# Editing a minibinder against an isochorismatase-like protein

The target is an isochorismatase-like domain-containing protein from Paracoccaceae: MSTKPWLFLIDLQPAFSSAESPWFTPGTDALYARLRPLVAAFGERVLFSRFVPPEGPPEGSWAPYYADWPFALSAPAGLWALDEDWAGGRSIAAHTFGKWTPEAKGILGAAEEIVIGGVATECCVMNTVLAALDDARQVCLLSDGCAGSTAEAHDGAIALMGLRAPQIRFSTIDEALARA

The starting binder has 74 residues: DEEVRELQELLLDIVEREAPEYDLGTLKRIAYQIWNRAMKELGYSVEDSDARWWEFAKELVRKYRRVRRRHARR

Structure prediction before any mutation:
């Protein structure tokens, strides 16, 4: 089993990329354009995550959350597939913001470093990063490979995650391409 | 329905006013929260309200883009 780094891309789905979606994340068009060559270069060492709503009634603190966002419980299933750019990519799904799940860990295996990007920087990306760090994994966060719900939220999340150095380091997509 | 149309015009007016200063993500989230609350008060089911949102959202996005293009030319 290779210890080469893996690329883990968080929630690249129509729910966050479609301009009509209540959860639209600005900048996904430009982000996707930057990520395409990186995905190609990593080849089989790419994992995607998908946020999916619960099949039954939301439980606990999710109940008031979905009361604010009922569209997500009634949305067409296509909203939760990978965007067309990533069709056929290997993915895991979770009902939670964080995507550091047992299935993801099994797939990422012995990778020496997890290269992370995706959306939203301050939510699903950050929750995934912090969980991976607590699981003793080395993370490389793509500084130009994430998009947040706002510039302020994105910048704040980057700053907070940076406090976890040296468990986390930052890279541009171009630098990651050189190392793919 | 006249009341839904009035809600739609209110949201489009907000976009006309605020699009120069705020990105689409911010305005979309605010507009949906206003929409969701107002449609509930008008007695619409979640399902019917959300179906109507998806149609209206197309118009809201077009309005945002038009205002941004106008603003960029200044």
């Amino acid at each position: 089993m290779s210890t080469k780094p893996w690329l883990f891309l968080i929630d690249l789905q129509p729910a966050f990329s479609s301009a009509e979606s209540p959860w639209f994340t600005p900048g996904t068009d430009a982000l996707y354009a930057r990520l395409r060559p990186l995905v190609a270069a990593f080849g089989e060492r790419v994992l995607f995550s998908r946020f999916v709503p619960p099949e039954g009634p939301p439980e606990g603190s999710w109940a008031p959350y979905y009361a604010d966002w009922p569209f997500a419980l009634s949305a067409p299933a296509g909203l939760w597939a990978l965007d067309e750019d990533w069709a056929g990519g290997r993915s895991i799904a979770a009902h939670t913001f964080g995507k550091w799940t047992p299935e993801a860990k099994g797939i990422l295996g012995a990778a020496e470093e997890i290269v992370i990007g995706g959306v939203a920087t301050e939510c699903c990306v950050m929750n995934t990063v912090l969980a991976a760090l607590d699981d003793a994994r080395q993370v490389c966060l793509l500084s130009d490979g994430c998009a947040g719900s706002t510039a302020e939220a994105h910048d704040g999340a980057i700053a907070l995650m940076g406090l976890r150095a040296p468990q986390i380091r930052f890279s541009t997509i171009d630098e990651a391409l050189a190392r793919a | 329905d006249e009341e839904v149309r009035e809600l739609q015009e209110l949201l489009l007016d907000i976009v006309e006013r605020e699009a120069p200063e705020y990105d689409l993500g911010t305005l979309k989230r605010i507009a949906y929260q206003i929409w969701n609350r107002a449609m509930k008060e008008l007695g619409y089911s979640v399902e019917d309200s959300d179906a109507r949102w998806w149609e209206f959202a197309k118009e809201l996005v077009r309005k945002y883009r038009r205002v941004r293009r106008r603003h960029a030319r200044r």

The site combines a target loop, running from A19 to P26, with a patch around target W69, P70, F71 and S74. The binder lays its second and third helices against this surface. All structures and effects described here come from computational prediction, judged at the interface, and none has been measured.

Edits always refer to the binder. Each variant is made from the best design so far, called the incumbent, and compared with it.

## 1. What does L24I/Y32L/V61F do?

Binder L24 rests on target F24, and binder V61 on target A19 and E20. Binder Y32 lies against target P22, W69, P70 and F71, and hydrogen-bonds to the F71 backbone.

Predicted affinity decreases sharply, and the starting design remains the incumbent. The variant has no reliably modelled binding position. Leucine lacks both the ring and the hydroxyl of tyrosine, which makes Y32L a plausible cause, although the other edits could also be responsible.

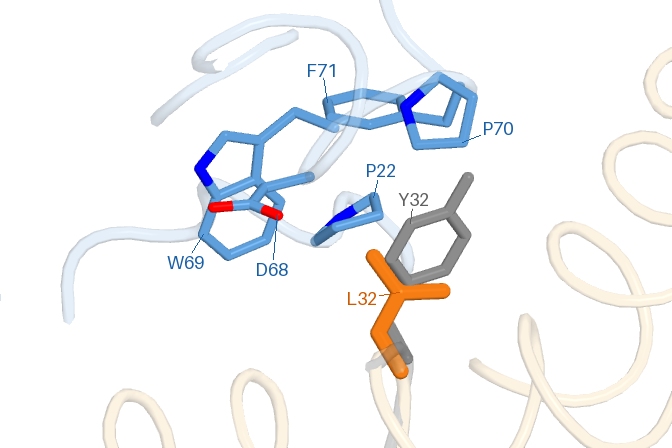
Y32L is shown near target P22, W69, P70 and F71, with the old side chain gray, the new one orange and target residues blue. In every panel, a dashed line is a polar contact in that particular model; the text goes by what most predictions agree on, which may be fewer bonds.

## 2. How does K28M fare?

Binder K28, on the second helix, hydrogen-bonds to the backbone of target A19 and lies against target S21 and P22.

Predicted affinity is essentially unchanged, so the edit is not kept. Methionine gives up those contacts and leans on target E20. Its long, flexible side chain may recover through packing what the hydrogen bond supplied.

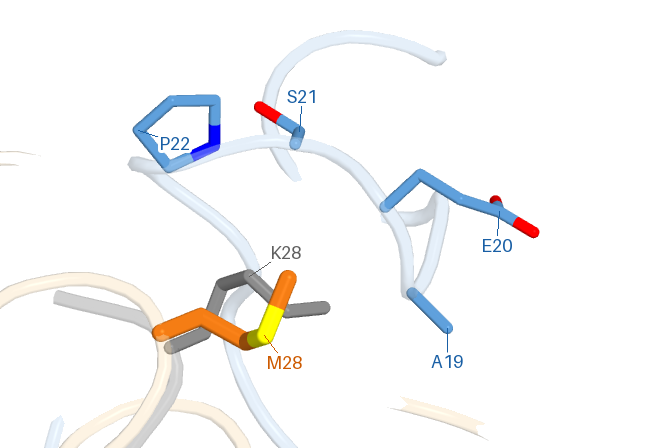
K28M is shown beside target A19, E20, S21 and P22.

## 3. What follows from D50T?

Binder D50, on the third helix, sits against target F71 and hydrogen-bonds to target S74.

The variant scores far above the incumbent and replaces it. Threonine makes the same contacts, so these alone do not explain the gain. A likely reason is that a small, neutral side chain is easier to bury beside an aromatic ring than a charged carboxylate, while its hydroxyl can still pair with the serine.

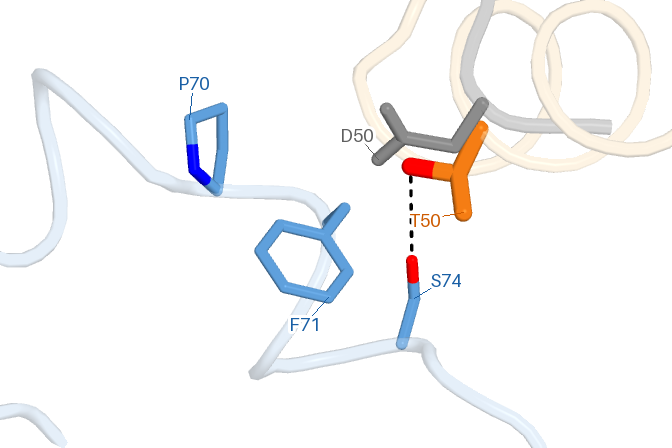
D50T is shown with target P70, F71 and S74.

## 4. What happens with Y32W/V46I/A57P?

Binder Y32 spans target P22 and the W69 to F71 stretch. On the third helix, binder V46 touches target P70 and binder A57 touches target E20.

This variant falls far below the incumbent and is dropped. The prediction cannot place it on the target with confidence. Tryptophan may be too large for the tyrosine's space, and proline tends to disrupt a helix, but the effects cannot be separated.

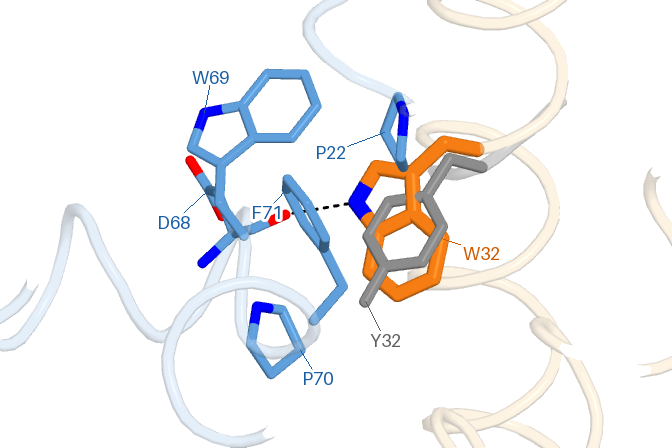
Y32W is shown among target P22, D68, W69, P70 and F71.

## 5. Where does L24A/H71L lead?

In the incumbent, binder L24 touches target A19 and F24. Binder H71, near the end of the third helix, has no lasting contact with the target.

Predicted affinity increases, and both edits are carried forward. Alanine keeps the contact with target F24 but not A19, while binder L71 stays clear of the target. The contacts offer no clear explanation. Both new residues favor helices and might steady the binder, though neither can be credited alone.

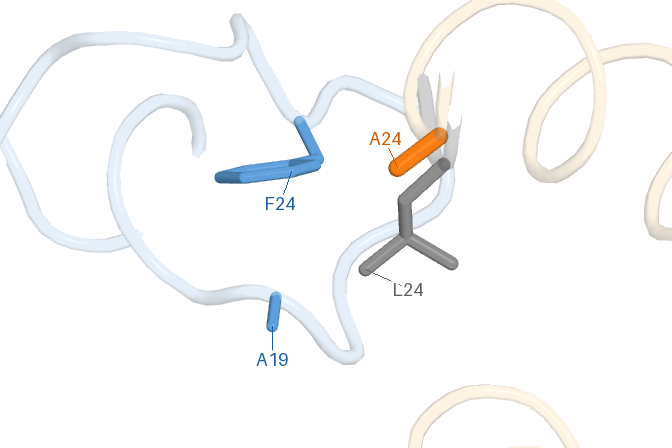
L24A is shown next to target A19 and F24.

## 6. What does K28M do in this background?

Binder K28 now lies against target E20, S21 and P22, and still hydrogen-bonds to the A19 backbone.

The variant scores about level with the incumbent, and lysine stays. Methionine again touches only target E20, and binder Q33 loses a hydrogen bond to the backbone of target D68. The repeated result suggests that the lysine's charge and hydrogen bond are dispensable when a similarly shaped side chain takes its place.

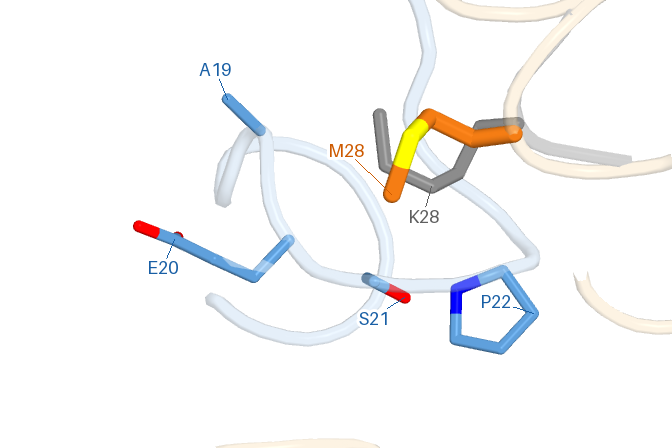
K28M is shown with target A19 through P22.

## 7. How does Y22K/D23N/W54F compare?

In the binder loop before the second helix, Y22 makes no regular target contact and D23 only grazes target P26, S149 and T150. Binder W54, on the third helix, lies against target E20, S21, P22, F71 and L79.

The variant scores above the incumbent, and all three edits are adopted. Binder K22 has no stable contact either, but N23 settles on target P26 and hydrogen-bonds to the S149 backbone. Binder F54 trades target S21 for P76 and keeps the other partners, while binder K40 gains a hydrogen bond to the backbone of target A67.

Asparagine can donate a hydrogen bond where charged aspartate cannot, and the smaller ring may fit the largely nonpolar patch better. Either could contribute.

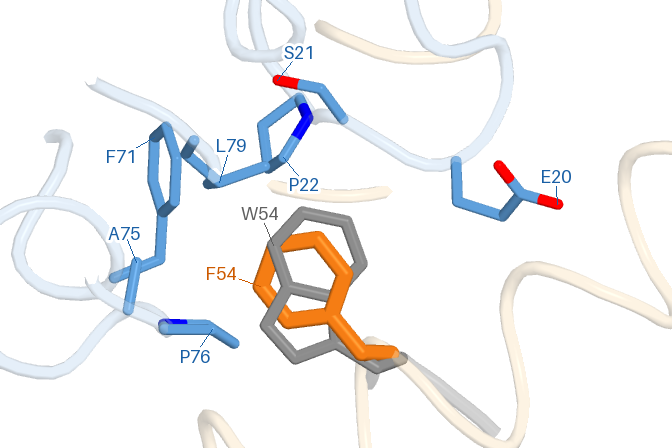
W54F is shown among target E20, S21, P22, F71, P76 and L79.

## 8. What comes of T50E/R65V?

Binder T50 now rests against target F71 and S74 without a consistent hydrogen bond. Binder R65, further along the same helix, just brushes target A19.

A large decrease in predicted affinity leaves the incumbent in place. No dependable complex emerges. Glutamate returns a negative charge to the neighborhood of target F71, on a longer side chain, so the result fits the earlier preference for threonine over aspartate. R65V may also play a part.

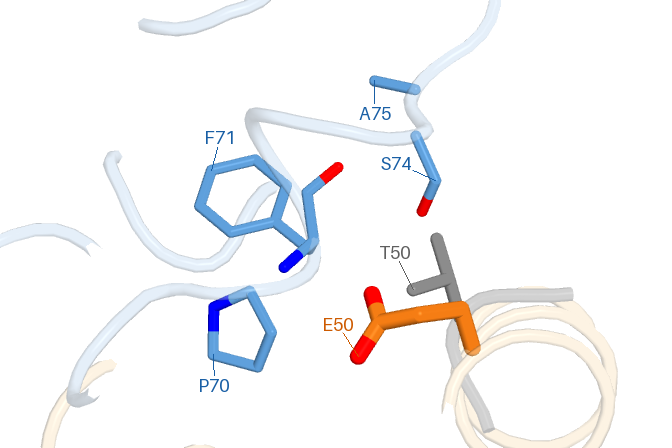
T50E is shown near target P70, F71, S74 and A75.

## 9. What is the effect of K28Y/Q33Y?

Binder K28 hydrogen-bonds to the backbone of target A19 and touches target E20 and P22. Binder Q33, also on the second helix, lies against target D68 and W69 and hydrogen-bonds to the D68 backbone.

Predicted affinity decreases, and neither edit is kept. Binder Y28 shifts to target A19 and F24, Y33 hardly reaches target D68, and both hydrogen bonds disappear. Binder F54 also loses touch with target P22. Rigid rings may follow this surface less well than flexible side chains do.

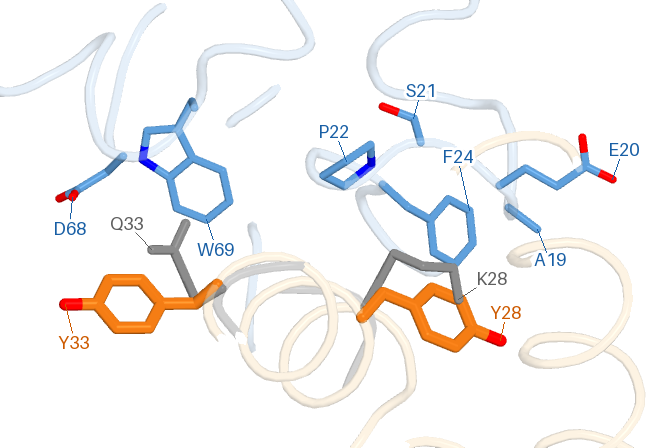
K28Y and Q33Y are shown with target A19 through P22, F24, D68 and W69.

## 10. How does N36S turn out?

Binder N36, on the second helix, hydrogen-bonds to the backbone of target A67 and rests on target P70.

The two designs score about the same, so the incumbent stands. The shorter serine only skims target P70. The hydrogen bonds from binder positions 36 and 40 to target A67 are gone, as is the packing of binder Q33 on target D68. These contacts apparently add little, perhaps because water can replace them.

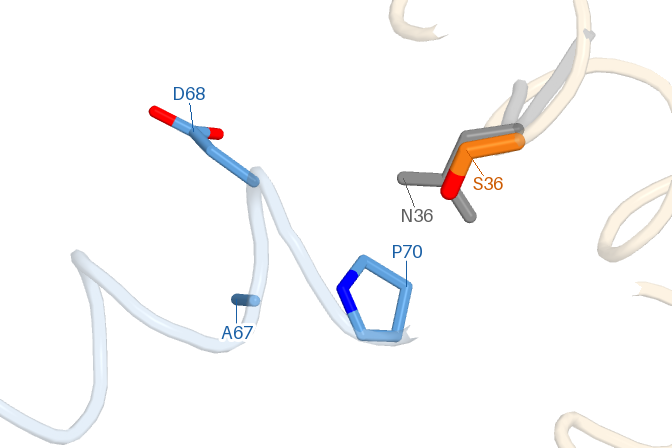
N36S is shown beside target A67, D68 and P70.

## 11. What does N23Q/K28E bring?

Binder N23 touches target P26 and hydrogen-bonds to the S149 backbone. Binder K28 lies by target E20 and P22 and bonds to the A19 backbone.

The variant scores below the incumbent and is set aside. The longer Q23 moves to target T150 and hydrogen-bonds to the A151 backbone. Binder E28 touches target S21 and P22 but loses the bond to A19, and binder F54 picks up target S21. Since neutral methionine is tolerated at 28, repulsion between the new glutamate and target E20 is a reasonable suspect, though the shift at 23 may matter too.

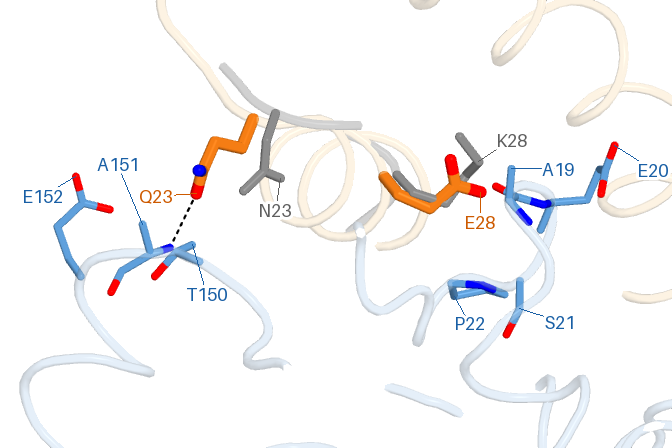
K28E and N23Q are shown with target A19 through P22 and T150 through E152.

## 12. What happens with T50I/W53F?

Binder T50 lies against target F71 and S74. One helical turn away, binder W53 rests on target P22 and hydrogen-bonds to the E20 backbone.

Predicted affinity decreases steeply, and the incumbent holds. The variant's placement on the target is uncertain. Phenylalanine lacks the ring NH that lets tryptophan donate a hydrogen bond, and isoleucine replaces threonine's hydroxyl with nonpolar bulk. Either change could account for the result.

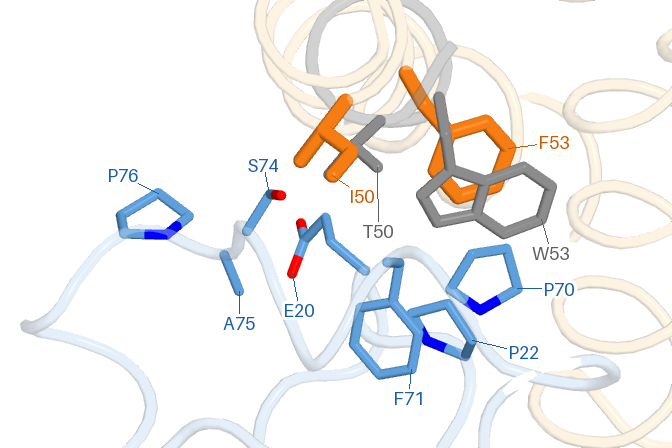
T50I and W53F are shown near target E20, P22, P70, F71 and S74.

## 13. How does R29F/V46A fare?

Binder R29, on the second helix, hydrogen-bonds to the backbone of target W23 and F24 and lies along target W23 and W69. Binder V46 rests on target P70.

This pair scores below the incumbent and is not retained. Binder F29 keeps only target W69, A46 makes glancing contact with target P70 and S74, and binder Q33 stops packing on target D68. The cost probably comes from losing a hydrogen-bond donor at 29, thinner packing at 46, or both.

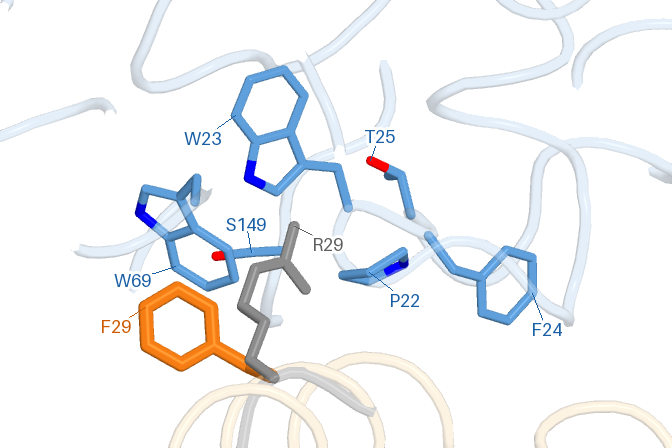
R29F is shown with target W23, F24, T25 and W69.

## 14. What does R29K change?

Binder R29 reaches the backbone of target W23 and F24 while lying against target W23 and W69.

Predicted affinity holds roughly steady, and arginine remains. Lysine loses target W23 but keeps the hydrogen bond to F24 and the contact with W69. A long, positively charged donor seems sufficient here, something phenylalanine cannot provide.

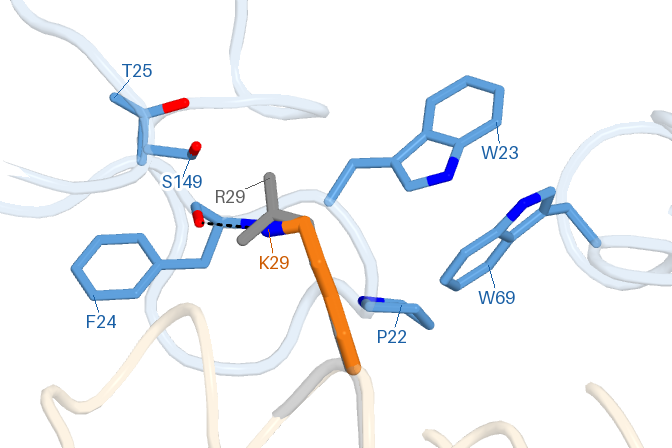
R29K is shown with target W23, F24, T25 and W69.

## 15. Where does K40Q/E47F/W53L lead?

Binder K40 hydrogen-bonds to the backbone of target A67, and binder E47, on the third helix, lightly touches target S74. Binder W53 covers target P22 and bonds to the E20 backbone.

The variant scores far below the incumbent and is discarded, with no convincing binding arrangement. The K40 bond was lost at little cost with N36S, which points toward the other edits. Both variants that replace W53 fare very poorly, suggesting that it matters, but neither tests it alone.

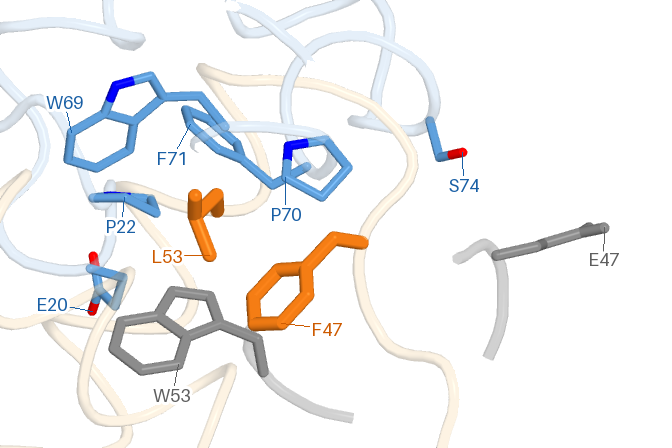
W53L and E47F are shown near target E20, P22, P70, F71 and S74, with the variant laid onto the earlier design's pose.

## 16. What is the effect of E47D?

Binder E47 makes only marginal contact with target S74.

There is no appreciable change in predicted affinity, and the edit is not adopted. Aspartate forms a hydrogen bond to target S74, but a bond at the rim of an interface may do little more than replace one to water.

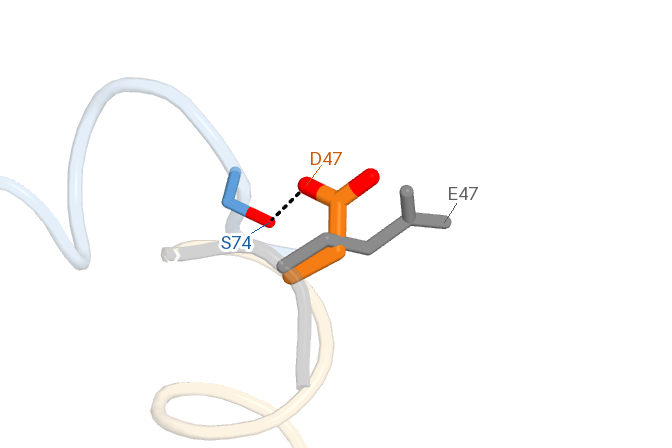
E47D is shown beside target S74.

## The best design and what this target wants

Variant 7 is the best overall and scores far above the starting design, with a confidently predicted interface. It carries Y22K/D23N/L24A/D50T/W54F/H71L: DEEVRELQELLLDIVEREAPEKNAGTLKRIAYQIWNRAMKELGYSVEDSTARWFEFAKELVRKYRRVRRRLARR

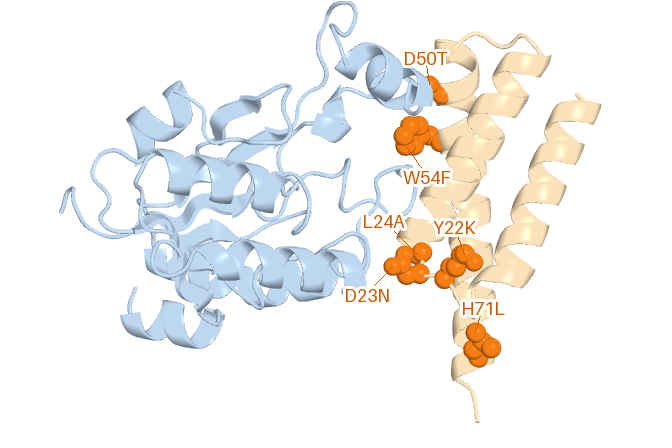
The whole final complex is shown with the target pale blue, the binder pale orange and side chains that differ from the start as orange spheres.

The predictions favor an aromatic core over the target's prolines and rings: binder Y32 across target P22 and W69 to F71, binder W53 on target P22, and binder F54 reaching target F71, P76 and L79. Y32 and W53 also hydrogen-bond to the target backbone. They are best left in place, although their replacements come only in combination with other edits.

The clearest single preference is at binder position 50, where small, neutral, polar threonine is strongly favored over aspartate beside target F71 and S74. Variants containing glutamate or isoleucine there score very poorly.

Around this core, the predictions favor a long donor at binder position 29, either arginine or lysine, and a flexible side chain at 28, either lysine or methionine. Binder N23, A24 and F54 belong to favorable combinations, and V46 supplies nonpolar packing on target P70. Positions 36 and 47 accept the conservative polar swaps tried, and an extra hydrogen bond at the rim brings no evident gain.

On the evidence of combined edits, the predictions argue against an acid at binder position 28, aromatic rings at 28, 29 or 33, and proline within the third helix.